# Mutating a minibinder against a Pseudomonas acyl-homoserine-lactone synthase

The starting design is a 77-residue minibinder aimed at acyl-homoserine-lactone synthase from Pseudomonas. All structures and binding effects here are computed, and only experiments could confirm them.

Target sequence: MIQDLGRFRDRIFIGRLKWSIGDTQENAGVELDQFDVPNTSYVIARDASGNIVGCTRLLPTVKPFLMGDIFPELCAEGVPRNQHTWEISRGAALNINNGRLAAELFDLSLRFALAQGAINVVAVVTCSLERYFKLRGFDCVRLGTAVNYGRDLLVALSFSTEQFYSSRLRLDNS

Starting binder: MSDDITIIIFNPLKLPDGFSVTVEFEWNFNKGVVRVRVERSRDRDGRRSSSEFEGTFRAKSKDELLEKIRDVFDRLN

Predicted structure:
């Protein structure tokens, strides 16, 4: 599973963000970083043939996470690190079903984070991806200004899990 | 969810005293079912023991899937 995920991520992210965060080139064609550890959670989409067609990664902010450890400057009011905040990173999806797969995976990832007790989910995204989420009805706020990292204009976002509170399961956790 | 897409949620839970739990949900949207696999393990003095549970349950919507996810984690506590 994890090696197939790394191969999928490499096809999507080749050469783009292989910064100093641990790309050793030892397994050329496999994209994994320092946050891909045994305690990391994933949401993975497979087609009928069993091929990975999309993924997200979820990290609790009480442990090392991408925004907090690599991009703290994107957070104007400090890095959000607490038991009720999770991070989604390495979101990727093939362009199938009119580009809806990415939004579906993100929705399921927010729901999974809520099941873990998250009130907020944070992500470092491009401004293009921010626009994609807003057009798909995801309610989010910026945690700071967008910053240019080479070809990418990145911004830290926070998404509330409140839109899923209609479930009776949430009432039992409050 | 889209046609013929299987969603896998993989979450290891670390517990005190060397216990750990790995939980996997495999949700087939078109069949309206989720397969749940729970592996319990303990690493004690360099020795590891483990056990596994597997079951298939109804989940015909994202809300039903979320309910099953909550139910599984509640039973682990």
């Amino acid at each position: 599973m994890i090696q197939d995920l790394g191969r999928f991520r490499d096809r999507i992210f080749i050469g783009r963000l292989k910064w100093s965060i641990g790309d050793t080139q030892e397994n050329a064609g496999v994209e994994l970083d320092q946050f891909d550890v045994p305690n990391t959670s994933y949401v993975i989409a497979r087609d009928a043939s069993g091929n990975i067609v999309g993924c997200t990664r979820l990290l609790p902010t009480v442990k090392p996470f991408l925004m907090g450890d690599i991009f703290p400057e994107l957070c104007a009011e400090g890095v959000p690190r607490n038991q009720h905040t999770w991070e989604i990173s390495r979101g990727a999806a093939l362009n199938i079903n009119n580009g809806r797969l990415a939004a579906e995976l993100f929705d399921l990832s927010l729901r999974f984070a809520l099941a873990q007790g998250a009130i907020n989910v944070v992500a470092v995204v491009t401004c293009s991806l921010e626009r994609y989420f807003k057009l798909r009805g995801f309610d989010c706020v910026r945690l700071g200004t967008a910053v240019n990292y080479g070809r990418d204009l990145l911004v830290a976002l926070s998404f509330s899990t409140e839109q899923f509170y209609s479930s009776r399961l949430r009432l039992d956790n409050s | 969810m889209s046609d013929d897409i299987t969603i896998i949620i993989f979450n290891p839970l670390k517990l005190p005293d060397g216990f750990s739990v790995t939980v996997e949900f495999e949700w087939n949207f078109n069949k309206g079912v989720v397969r749940v696999r729970v592996e319990r393990s303990r690493d004690r003095d360099g020795r590891r023991s483990s056990s596994e549970f597997e079951g298939t349950f109804r989940a015909k919507s994202k809300d039903e899937l979320l309910e099953k996810i909550r139910d599984v984690f509640d039973r682990l506590n």

The binder's first strand runs alongside a target strand, with D4, T6, I8 and F10 making backbone hydrogen bonds to target A48, R46, I44 and Y42. Binder I7 and I9 rest against target A45, L108, V43 and F112. The binder's helix lies against a target helix, where K62 forms salt bridges with target E104 and D107, and D63 with target R111.

Each round mutates the incumbent, the best design so far. Residues belong to the binder unless marked as the target's.

## Round 1

Versus the starting design, the D63->E, R70->Q variant is probably the weaker binder. Both mutations sit in the helix and preserve their contacts: E63 still pairs with target R111, and Q70 still meets target A115. W27 loses target L108 while N11 settles against target S41, but these shifts offer no clear explanation.

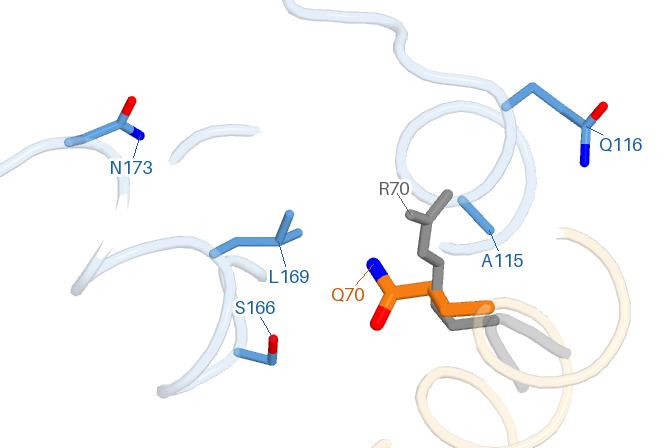
R70->Q near target A115 and Q116, with the old side chain gray, the new one orange and target residues blue. Only one of the repeated predictions is pictured each time, with dashes for its possible hydrogen bonds; the discussion ignores those that don't recur across predictions.

## Round 2

According to the prediction, the I7->L, I8->H, F10->L, D63->E variant binds much worse than the incumbent. No reliable binding mode emerges. Three mutations fall in the pairing strand, and replacing the β-branched isoleucines, which favor strand geometry, may undermine its backbone bonds.

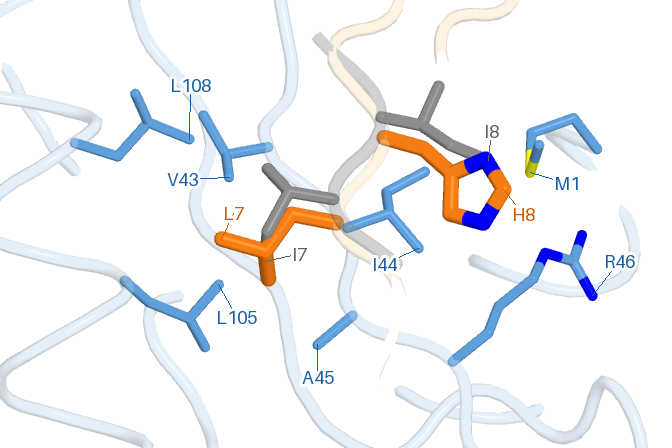
I7->L and I8->H beside target V43, I44, A45 and R46.

## Round 3

After M1->R, D3->N, I5->D and I8->W, predicted binding is far poorer than the incumbent's. The model cannot place this variant with confidence. Charges replace nonpolar side chains in the N-terminal loop, and a bulky ring replaces the isoleucine lying against target R46. Either could contribute.

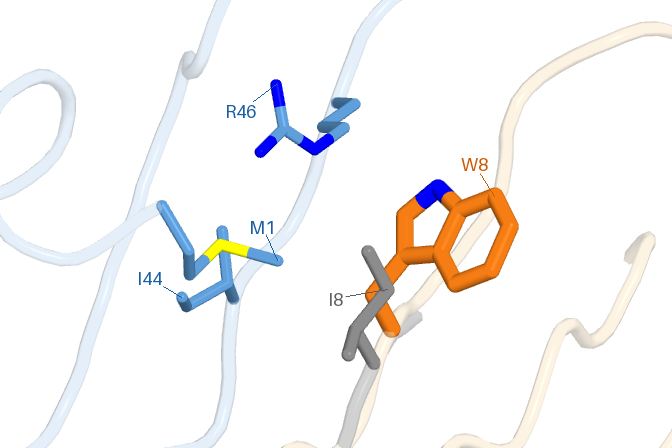
I8->W beside target M1, I44 and R46.

## Round 4

With S2->N, I8->P, L65->Y and L66->H applied, binding is presumably much reduced, and the pose is uncertain. Proline lacks the amide hydrogen used in strand pairing, so it plausibly disrupts the link to target I44. The helix also loses the leucine that lay against target R111 and A115.

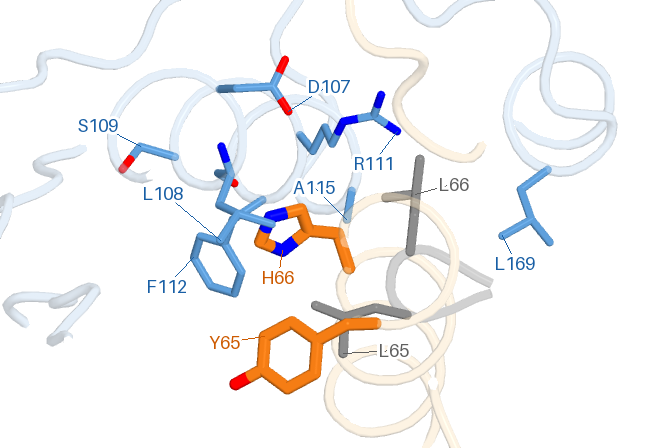
L65->Y and L66->H, overlaid on the earlier pose, near target L108, R111 and F112.

## Round 5

Versus the incumbent, the M1->F, P12->E, R70->K, F73->Y variant is probably the stronger binder. F1 keeps methionine's contact with target E104 and also reaches target L108. At the strand's end, E12 trades proline's contact with target P38 for a backbone hydrogen bond to target N39. K70 stays against target A115, while Y73 keeps target F112 but loses target Q116.

Longer strand pairing and better nonpolar coverage are plausible causes, though neither is isolated. All four mutations carry forward into the new incumbent.

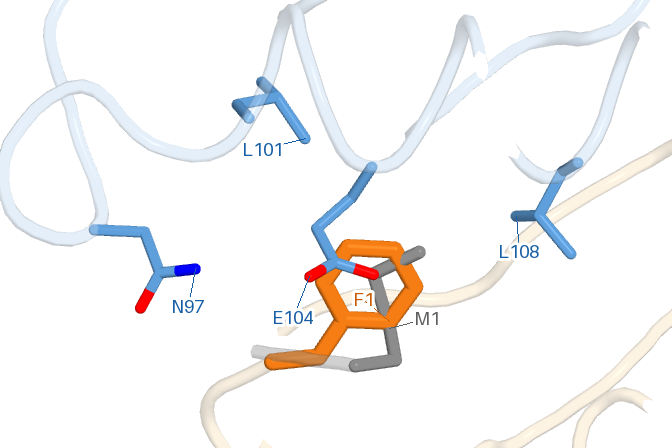
M1->F near target L101, E104 and L108.

## Round 6

The prediction has the K62->N, D63->F variant binding worse than the incumbent. N62 hydrogen-bonds to target D107 but cannot reproduce lysine's salt bridges. F63 gives up the pairing with target R111 and leans on target R168. Neutral side chains seem a poor match for this charged patch.

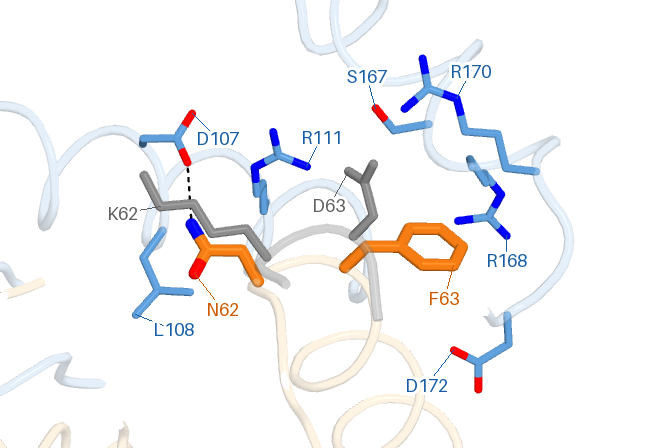
K62->N and D63->F near target D107, R111 and R168.

## Round 7

After S61->R and D63->E, predicted binding is about on par with the incumbent's. Position 61, in the loop before the helix, stays clear of the target, and E63 preserves the salt bridge to target R111. Either acid appears workable here. The incumbent stays, with neither mutation adopted.

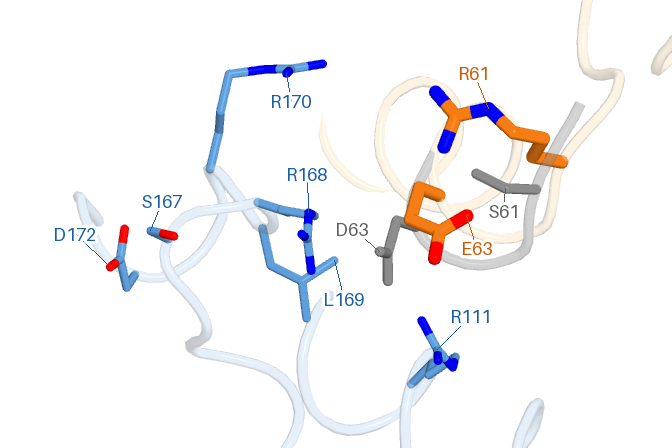
S61->R and D63->E near target R111, S167 and R168.

## Round 8

With I5->D, N11->Y, D63->L and I69->V applied, binding is presumably reduced. Y11 gains contacts with target V43, F112 and Q116, but the pose shifts. D5 leaves target A45 and D47, perhaps repelled by the latter's charge. L63 forfeits the salt bridge, and the smaller V69 no longer reaches target A115.

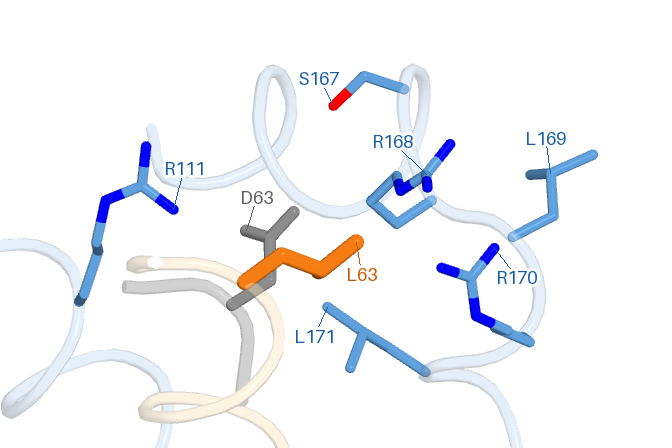
D63->L near target R111, S167 and R168.

## Round 9

Versus the incumbent, the F1->W, S2->T, D63->L, Y73->M variant is probably the weaker binder. W1 exchanges target L108 for target L101, and M73 exchanges target F112 for target Q116. L63 again lacks the salt bridge, while position 2 still only grazes target N97. Uncovering target L108 and F112 may add to the cost of the lost charge.

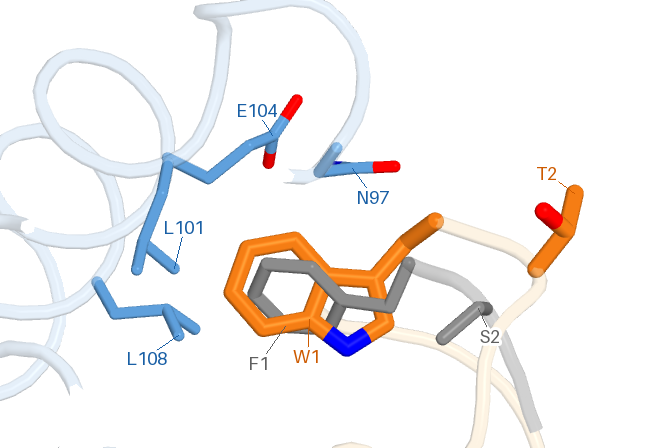
F1->W and S2->T near target N97, L101, E104 and L108.

## Round 10

According to the prediction, the I9->L, F10->H, S61->P, Y73->R variant binds much worse than the incumbent. L9 retains isoleucine's partners, and P61 makes no lasting contact. H10 keeps its backbone bond to target Y42 but loses the side-chain contact, and R73 leaves target F112 to hydrogen-bond with target Q116. E12's bond to target N39 also disappears, suggesting a looser strand end.

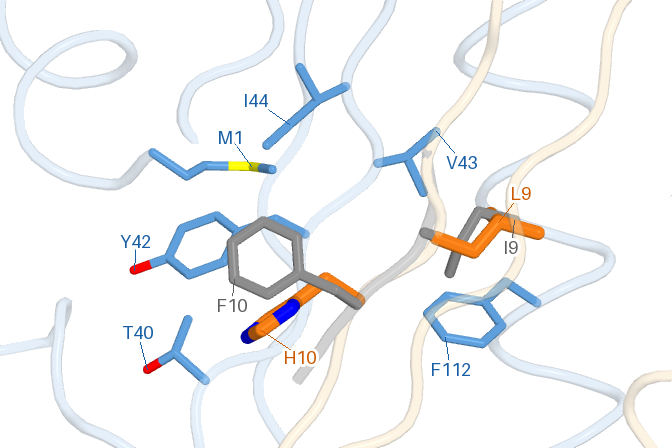
I9->L and F10->H near target Y42, V43 and F112.

## Round 11

After I7->Q and E12->R, predicted binding is far poorer than the incumbent's, with no dependable pose. I7 lay against the nonpolar target A45 and L108, where a glutamine amide would probably lack hydrogen-bond partners. The charge reversal at position 12 could also contribute.

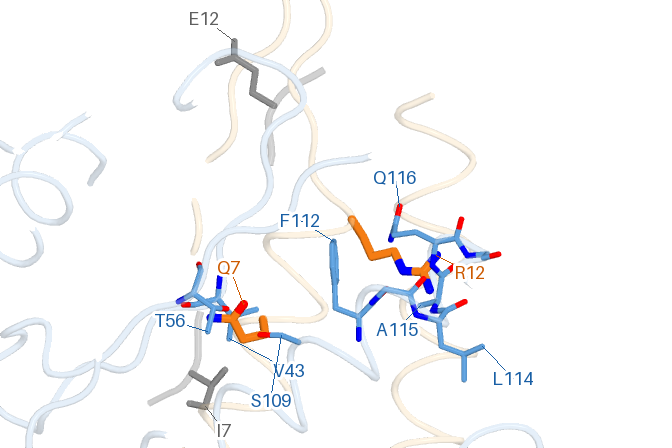
I7->Q and E12->R, overlaid on the earlier pose, with target V43, F112 and Q116.

## Round 12

With I5->F, I7->V, N11->F and E12->D applied, binding is presumably reduced. F5 moves to target V53, I96 and N97, and F11 reaches target F112. However, the shorter V7 only brushes target A45 and L108, and D12 loses the backbone bond to target N39. The new aromatic contacts apparently do not compensate for a looser strand.

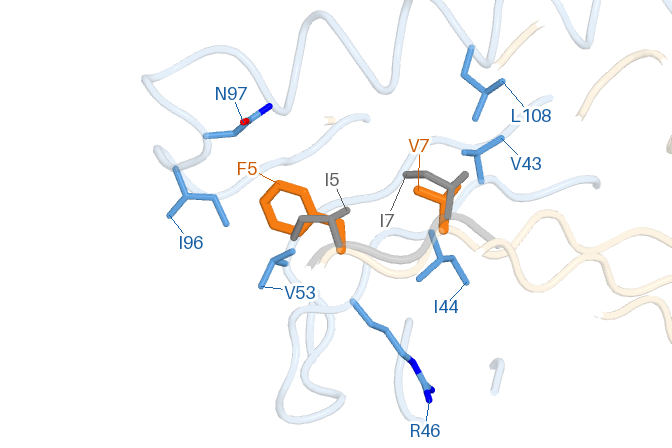
I5->F and I7->V near target V43, V53, I96 and L108.

## Round 13

Versus the incumbent, the I8->R, I9->V, L13->S, K62->Q variant is probably a much weaker binder. R8 keeps the backbone bond to target I44 but brings a positive charge close to target R46. Q62 loses the salt bridges to target E104 and D107. V9 and S13 keep their predecessors' contacts, so electrostatics is a likely cause.

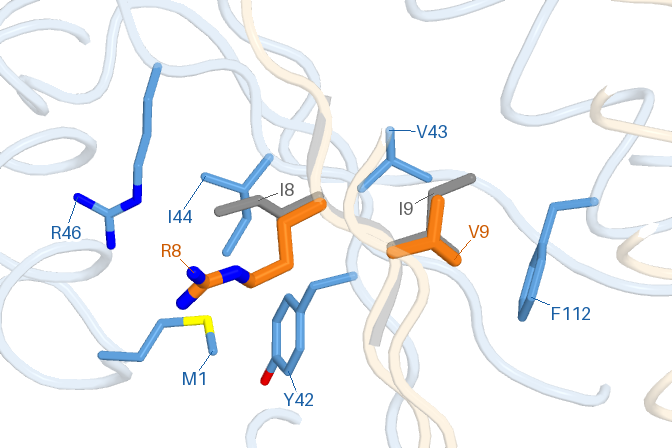
I8->R and I9->V near target V43, I44, R46 and F112.

## Round 14

The prediction has the F1->V, I7->E, N11->W, K14->I variant binding much worse than the incumbent. Its placement is unresolved. Glutamate at position 7 would bury a charge against target A45 and L108, valine shortens the reach of position 1, and tryptophan may crowd target S41. Their separate effects are unknown.

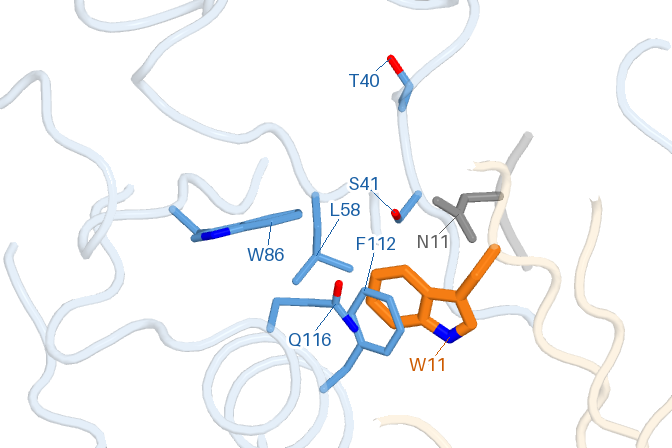
N11->W, overlaid on the earlier pose, near target S41, W86, F112 and Q116.

## Round 15

After I5->T and L65->Q, predicted binding is far poorer than the incumbent's. T5 only skims target A45 and R46, and Q65 loses leucine's faint contact with target L108. K62's salt bridge to target E104 disappears, although F1 gains a backbone bond to that residue. These shifts explain the size of the drop poorly; the original nonpolar residues may also support the binder's fold.

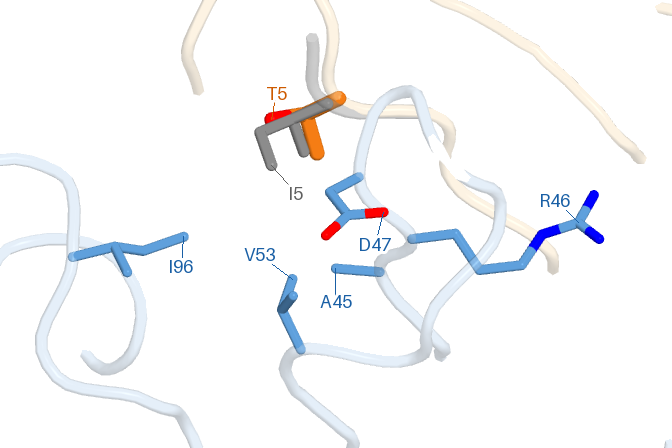
I5->T near target A45, R46 and D47.

## Round 16

With N11->Q and E12->A applied, binding is presumably enhanced. Where N11 rested on target S41, the longer Q11 hydrogen-bonds to both target S41 and Q116 and lies against target F112, linking the target's strand and helix. A12 keeps the backbone bond to target N39, which needs no particular side-chain charge.

The contacts point toward Q11, but it is not tested alone. Both mutations carry forward into the new incumbent.

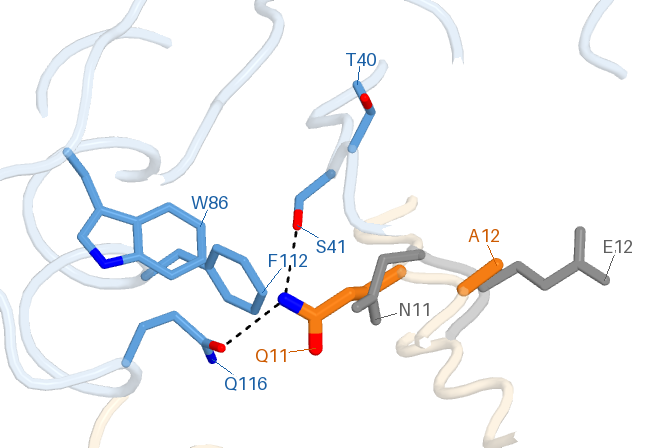
N11->Q and E12->A near target S41, F112 and Q116.

## Round 17

Versus the incumbent, the D4->A, Q11->N, K62->E, L66->K variant is probably a much weaker binder. No trustworthy pose is found. In the incumbent's arrangement, E62 would face the acidic target E104 and D107, and K66 the basic target R111, so repulsion is plausible. Position 11 also loses its extra reach.

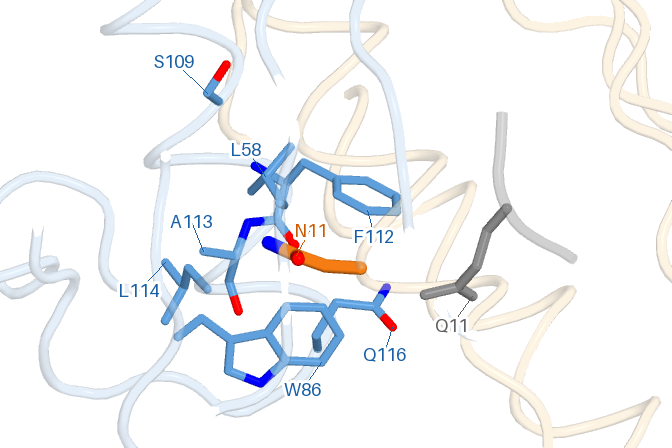
Q11->N, overlaid on the earlier pose, near target W86, F112 and Q116.

## Round 18

According to the prediction, the K62->M, E67->Q variant binds worse than the incumbent. M62 keeps the contacts with target L108 and R111 but loses the salt bridges, and Q11 loses target F112 and Q116. Position 67 stays off the interface, which suggests that lysine's charge matters beyond its long carbon chain.

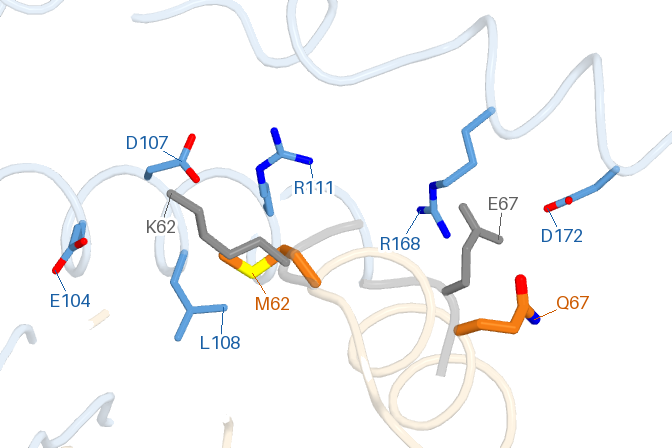
K62->M and E67->Q near target E104, D107, L108 and R111.

## The final design

The best design comes from round 16 and carries M1->F, N11->Q, P12->A, R70->K and F73->Y relative to the start. It is predicted to bind far better than the starting design, with a confidently modelled interface.

Final binder: FSDDITIIIFQALKLPDGFSVTVEFEWNFNKGVVRVRVERSRDRDGRRSSSEFEGTFRAKSKDELLEKIKDVYDRLN

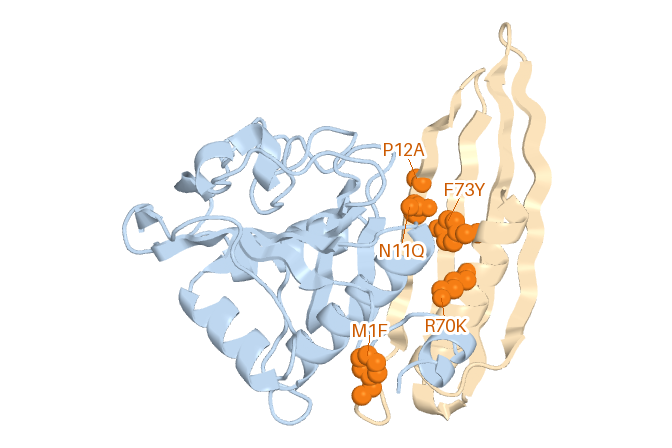
The final complex, with the target pale blue, the binder pale orange and side chains that differ from the start as orange spheres.

## What this target wants

The predictions favor a binder strand whose backbone pairs with the target from A48 to N39, using positions 4, 6, 8, 10 and 12. They favor isoleucine at 5, 7, 8 and 9, with I7 and I9 covering target A45, L108, V43 and F112. Glutamine at 11 suits the gap between target S41 and Q116, and alanine suffices at 12.

Around the target helix, they favor phenylalanine at 1 over target L108, leucine at 65 and 66, and I69 and an aromatic ring at 73 over target F112. Position 62 is best served by lysine facing target E104 and D107, and position 63 by an acid facing target R111.

The predictions disfavor proline within the paired strand, polar residues at 5 or 7, bulky rings at 8 or 11, positive charge beside target R46 or R111, and removing the charges at 62 and 63. Every round combines mutations, so these single-position preferences remain inferences.